The target is the carrier domain of the low-reducing polyketide synthase drtA from Aspergillus calidoustus.

Target sequence: ALTEAAIELFQSQLLRMLRLDEPIKANKPLSAYGMDSLSAVKLRNWVEKSFSVTFAVFEILGANGLQALCSKLITRL

Starting nanobody, numbered sequentially along the chain: QVQLVESGGGLVQAGGSLRLSCAASGSISRILEMGWYRQAPGKQRELVAAIYSAGAIDYADSVKGRFTLSRDNAKNTVYLQMNSLKPEDTAVYYCNVISSRSYWGQGTQVTVSS

Folding the sequences together gives this model.
């Protein structure tokens, strides 16, 4: 499904952005993987440039994981 | 089902150029990303270049200024122009399309001799 494809894409982007050893789990908070205000701004900017969708920084920091965030992305495309 | 047709690989001397193409066909819904990854023997597959639905392009640092990704939306095709090729660019290059799921091409060998 499109949401699952978006999750894979975000996992790859976050692996590079946060310099992780393994992909993040889709149901875990992004803060558990070192997401902070600076990285949330970088992700917001990347999403806007890549998909023309604007997330608030608090949406990213408060997200209950990539499943929730990517579901919002797909709705706003 | 989405099918990817890759072409353009081959053997080239250092400093040379190659142009890869990847055409996506079949039951194509919304495309989130089209791009190229590469894998050299004994190494992990790495991003080379990707274009996203709104038009932004990411490049690996190692290829910036030498490789150019472009897209023909009417044909669902991406092209990778590879200039100033180096032996370290030697790898199998895979087309990747993300839509309803992630699709991968069969890979095309690029070999750059010194």
């Amino acid at each position: 499904a499109l949401t699952e494809a978006a999750i894979e894409l975000f996992q790859s982007q976050l692996l590079r952005m946060l310099r992780l050893d393994e992909p993040i789990k889709a149901n875990k908070p992004l803060s558990a993987y070192g997401m902070d205000s600076l990285s949330a701004v970088k992700l917001r900017n990347w999403v806007e440039k890549s998909f023309s969708v604007t997330f608030a920084v608090f949406e990213i920091l408060g997200a209950n994981g990539l499943q929730a965030l990517c579901s919002k992305l797909i709705t706003r495309l | 089902q989405v099918q990817l047709v890759e072409s353009g690989g081959g053997l080239v001397q250092a400093g040379g150029s190659l142009r890869l193409s990847c055409a996506a066909s079949g039951s194509i819904s919304r495309i989130l990303e089209m791009g190229w990854y590469r894998q050299a023997p004994g190494k992990q597959r790495e991003l080379v270049a990707a274009i996203y639905s709104a038009g932004a392009i990411d490049y690996a640092d190692s290829v910036k200024g030498r490789f150019t990704l472009s897209r023909d939306n009417a044909k669902n095709t991406v092209y990778l122009q590879m200039n100033s090729l180096k032996p370290e660019d030697t790898a199998v290059y895979y087309c990747n399309v993300i839509s309803s799921r992630s699709y991968w091409g069969q890979g095309t060998q690029v070999t750059v001799s010194s």

Every structure and every gain or loss described here is computed, not measured.

The first variant makes R30F, S53F and D58K in the starting nanobody, our first parent, and is inferior by the score. Both new phenylalanines reach target Leu77, but binder position 53 gives up a side-chain hydrogen bond to target Ser50, and position 58 loses its bond to target Trp46. The losses may outweigh the added packing, and the parent stays.

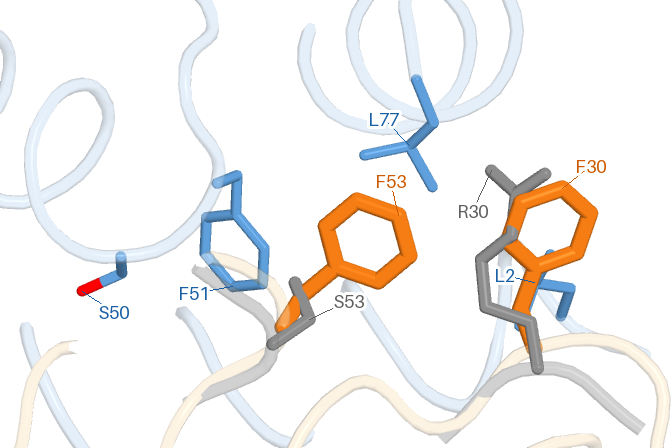
S53F and R30F, with old side chains in gray, new ones in orange, and target Leu2, Ser50, Phe51 and Leu77 in blue. Here and below, any dashes link polar atoms that lie close in one sampled model; the description keeps to bonds found in a majority of the models.

L32G alone is expected to reduce affinity sharply. In the parent's CDR1, Leu32 rests against target Leu2, Ala6 and Phe51. Glycine has no side chain to cover this hydrophobic patch, and the variant cannot be reliably placed on the target, suggesting that the leucine is an anchor.

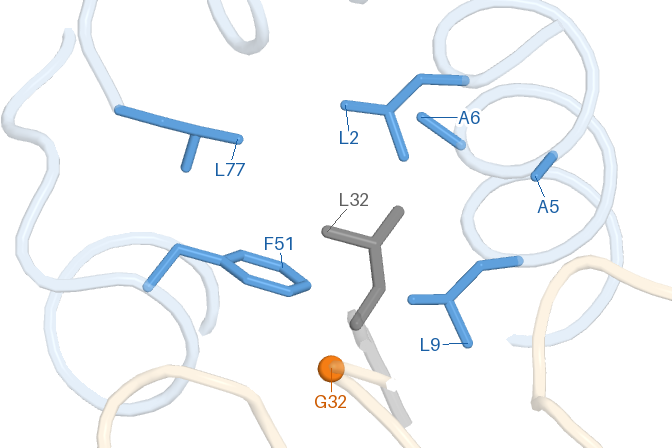
L32G overlaid on the parent's pose, with target Leu2, Ala6 and Phe51.

With L32V, A54Y, S100D and S102F, the nanobody is far inferior by the score. Valine shortens the apparent anchor, while tyrosine adds bulk where binder Ala54 lies against target Ser50 and Phe51. Either could spoil the fit, but no dependable complex emerges to show how.

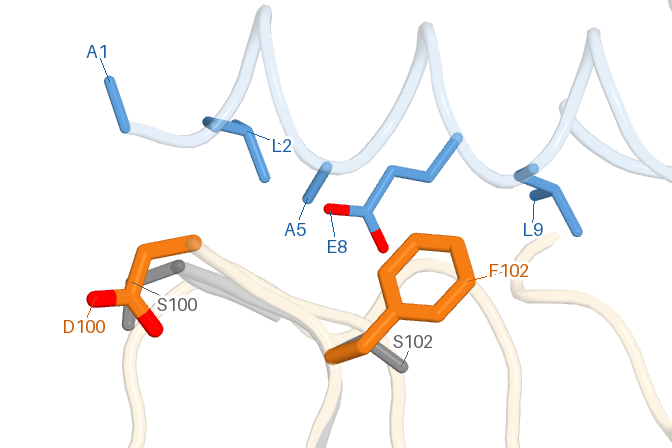
S102F and S100D on the parent's pose, with target Ala1 and Glu8.

Combining E33K, Y52A, S53E and S99R is expected to reduce affinity greatly. Y52A removes a CDR2 ring that spans target Leu9, Trp46, Ser50 and Phe51, and the other edits alter charge near largely nonpolar surface. The binding arrangement becomes uncertain, so these remain possible causes only.

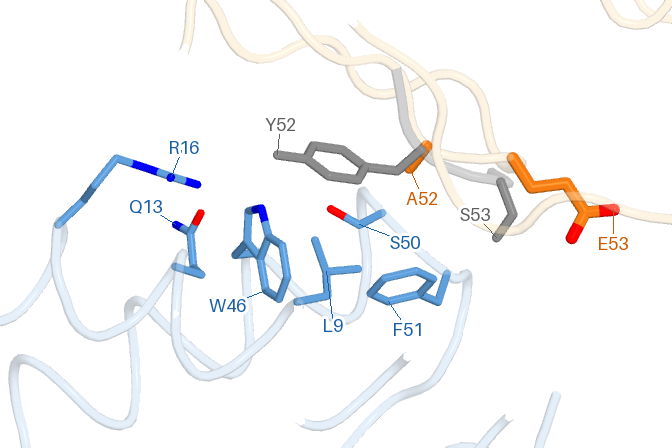
Y52A and S53E on the parent's pose, with target Leu9, Trp46, Ser50 and Phe51.

The variant carrying L32I, Y52K, A56E and D58H is markedly inferior by the score. It reshapes binder Leu32 and replaces the aromatic Tyr52 with a flexible, charged chain, plausibly disturbing both hydrophobic contacts. Its placement is too uncertain to reveal new ones.

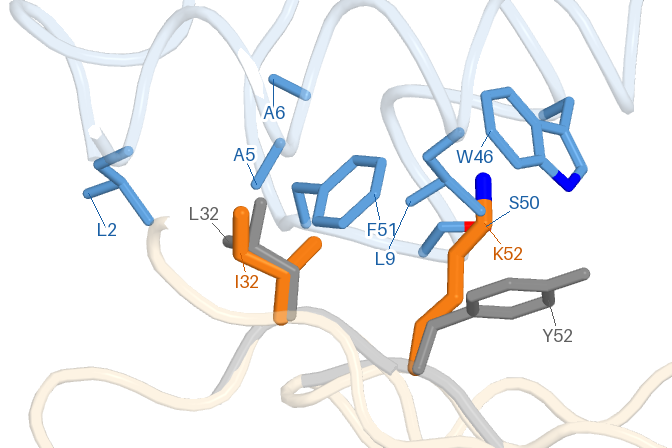
Y52K and L32I on the parent's pose, with target Leu2, Leu9, Trp46 and Phe51.

A54H, A56S, D58E and R101W together are expected to reduce affinity substantially. Binder Ser56 gains a hydrogen bond to the backbone of target Lys49, and binder Glu58 forms a salt bridge with target Arg16. Histidine shifts the packing of position 54 from target Ser50 toward Ser52. These contacts do not explain the drop, though the ring may be too large for alanine's place.

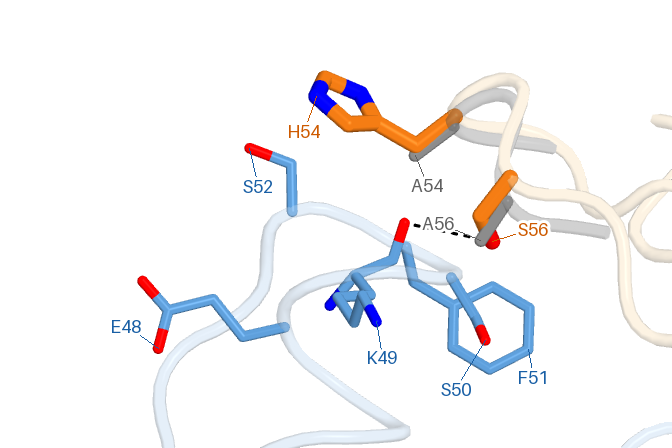
A54H and A56S beside target Lys49, Ser50, Phe51 and Ser52.

Next come R30F, L32V and S100F, a combination far inferior by the score. Although two polar residues become hydrophobic, no trustworthy arrangement results. Valine may fall short of the patch that binder Leu32 covers, but its effect is not isolated.

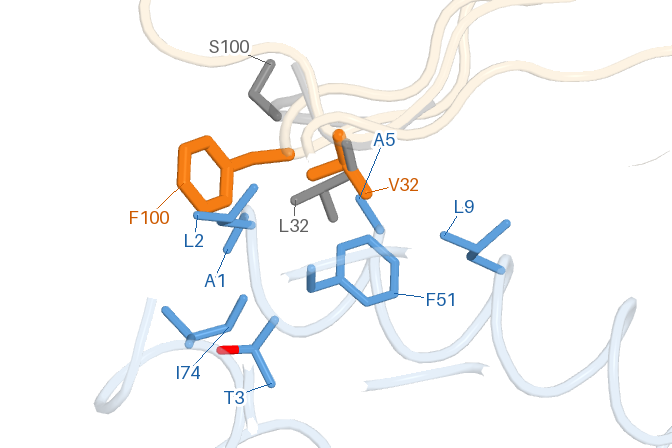
L32V and S100F on the parent's pose, with target Ala1, Leu2 and Phe51.

L32Y, Y52N and A54T are expected to reduce affinity severely. All three binder positions touch target Phe51 in the parent, so changing their sizes together probably disrupts the fit around that ring. The new contacts cannot be assigned with confidence.

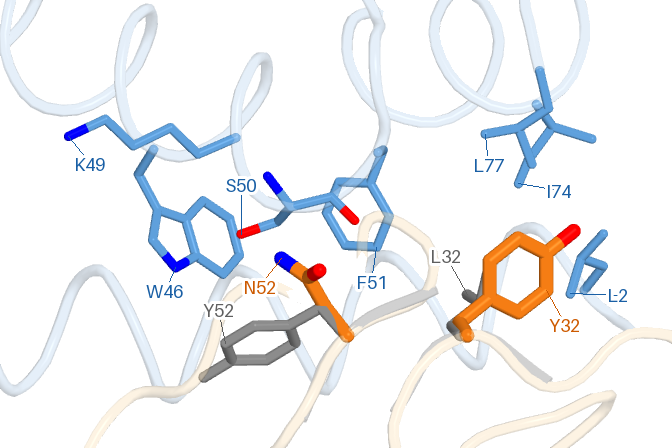
L32Y and Y52N on the parent's pose, with target Leu2, Trp46 and Phe51.

Introducing L32N, Y52R and S100R leaves the nanobody greatly inferior by the score. An amide and a positive charge replace the binder's two broadest nonpolar contacts, and such groups are costly to bury without partners. Again no reliable complex is predicted, and the starting sequence remains the parent.

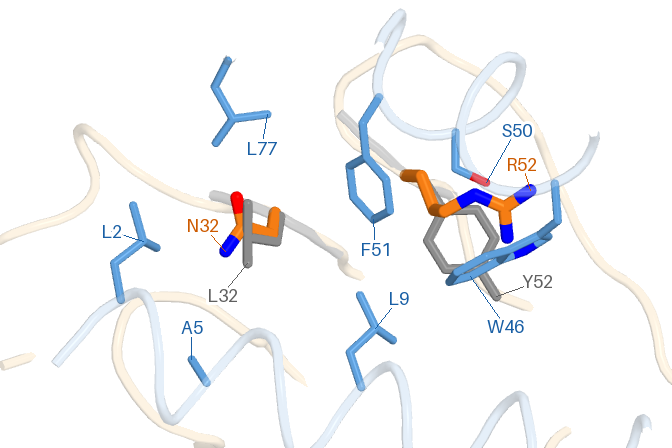
Y52R and L32N on the parent's pose, with target Leu2, Leu9, Trp46 and Phe51.

A variant with A56Q, S100L and S102Y is expected to reduce affinity. Binder Tyr102 gains contacts with target Glu8 and Leu9. However, position 100 in CDR3 loses its backbone hydrogen bond to target Ala1, and binder Glu33 leaves target Leu9, which may cost more than the tyrosine adds.

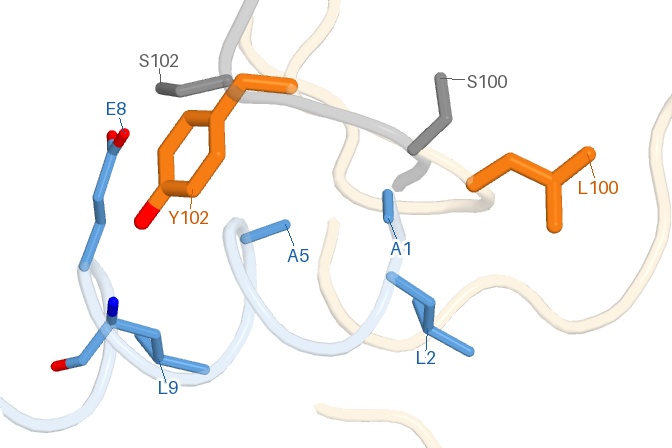
S102Y and S100L near target Ala1, Leu2, Glu8 and Leu9.

S53L alone is superior by the score. Binder Ser53 donates a side-chain hydrogen bond to the backbone of target Ser50. Leucine gives that up, keeps the bond between the two backbones, and settles against target Phe51 and Leu77. Meanwhile binder Leu32 gains target Ala5, and binder Tyr52 loses target Phe51. Covering nonpolar surface seems worth more here than the lost bond. Phenylalanine makes similar contacts in the first variant, where its shape or the accompanying edits may mask the benefit. S53L is carried forward.

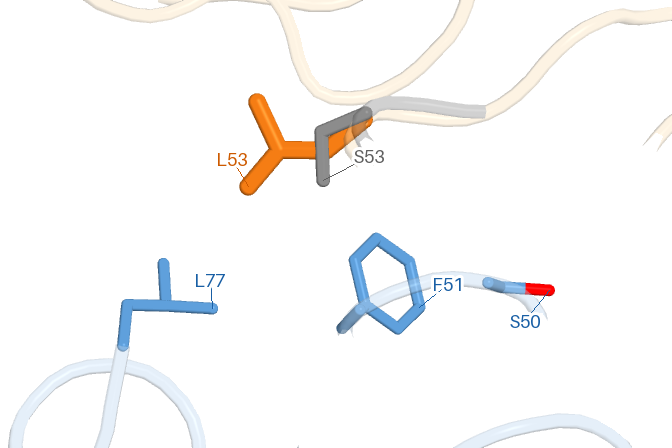
S53L with target Ser50, Phe51 and Leu77.

On this new parent, I28L, S29G, R30I and D58E are expected to enhance affinity. Binder positions 28 and 29 make no lasting contact before or after, while position 30 moves from target Leu77 to Leu2. Glutamate, one carbon longer than aspartate, exchanges the hydrogen bond to target Trp46 for a salt bridge with target Arg16. That bridge may help, although it also appears in the rejected variant containing A54H. All four edits join the parent.

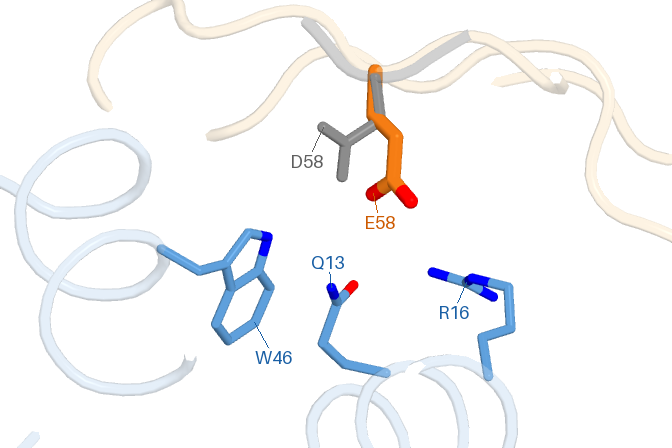
D58E with target Gln13, Arg16 and Trp46.

I98V, R101M and S102E yield a variant that is inferior by the score. Binder Val98 retains contact with target Ala5 and Leu9, and position 101 still only grazes the surface. Binder Glu102 sits close to target Glu8, making charge repulsion a plausible cause, and binder Leu32 also loses target Ala5.

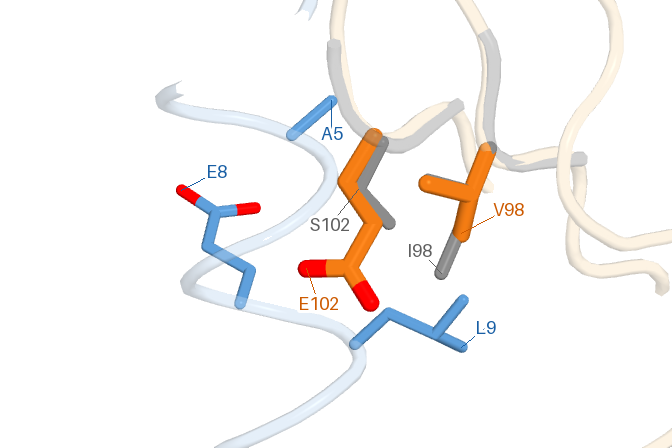
I98V and S102E near target Ala5, Glu8 and Leu9.

The single edit A54N is expected to reduce affinity strongly. Asparagine keeps alanine's contacts and adds hydrogen bonds to target Ser52 and the backbone of target Lys49, so the contacts do not account for the result. Crowding, or the cost of stripping water from the amide, might. Alanine stays.

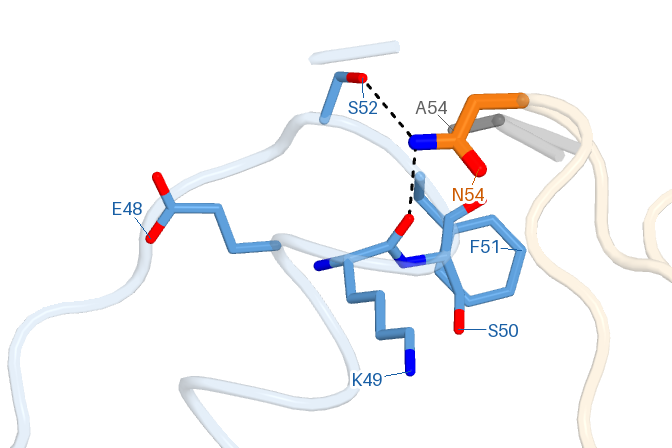
A54N among target Lys49, Ser50, Phe51 and Ser52.

With L32M, Y52F, I98F and S102R, the score marks the variant as inferior. The three hydrophobic replacements preserve most of their packing, and binder Arg102 pairs with target Glu8. Against that, the binder loses contacts from position 32 to target Ala5 and from Leu47 to target Arg16, along with the backbone bond to target Ala1. The new salt bridge apparently cannot compensate.

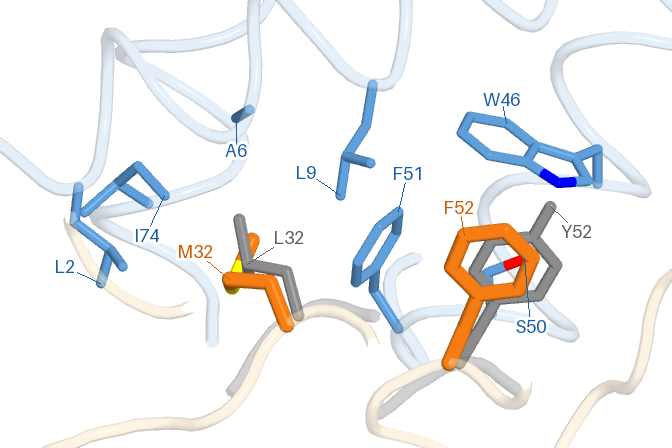
L32M and Y52F with target Leu2, Ala6, Leu9, Trp46 and Phe51.

E33M, I98V and S100T are expected to enhance affinity. Each position keeps its target partners: Leu9 for Met33, Ala5 and Leu9 for Val98, and the Ala1 backbone for Thr100. Binder Leu32 now reaches target Leu9 too. Methionine probably suits that leucine better than a charged glutamate does, but no variant isolates this edit. All three are kept.

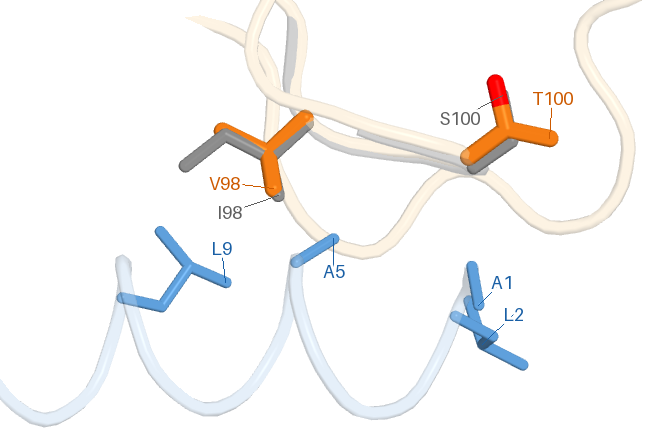
I98V and S100T with target Ala1, Leu2, Ala5 and Leu9.

This last variant is the best overall, far superior to the start by the score and with a confidently predicted interface. It carries I28L, S29G, R30I, E33M, S53L, D58E, I98V and S100T.

Final sequence: QVQLVESGGGLVQAGGSLRLSCAASGSLGIILMMGWYRQAPGKQRELVAAIYLAGAIEYADSVKGRFTLSRDNAKNTVYLQMNSLKPEDTAVYYCNVVSTRSYWGQGTQVTVSS

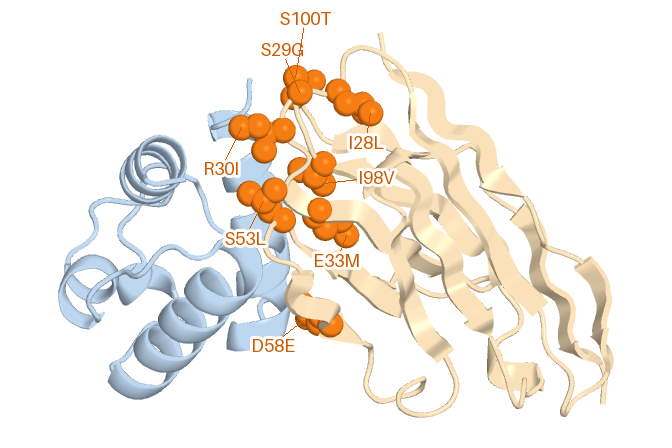
The final complex, with the target in pale blue, the binder in pale orange and side chains that differ from the start as orange spheres.

Against this target, the predictions favor closely fitted hydrophobic side chains. Binder Leu32 is central, touching target Leu2, Ala5, Ala6, Leu9 and Phe51, and every variant replacing it fares worse. Around it, the binder's Ile30, Met33, Leu53 and Val98 extend the nonpolar surface, with Leu53 supported by a single edit. An aromatic residue at position 52 seems preferred against target Trp46 and Ser50, although it is only ever changed alongside other edits.

The favored polar contacts are backbone hydrogen bonds from binder positions 53 and 54 to target Ser50 and from a small residue at 100 to target Ala1, plus binder Glu58 facing target Arg16. The predictions argue against trimming Leu32, enlarging Ala54 and, less certainly, placing an acid at 102 beside target Glu8. They also caution against adding hydrogen bonds or salt bridges at the expense of the existing fit.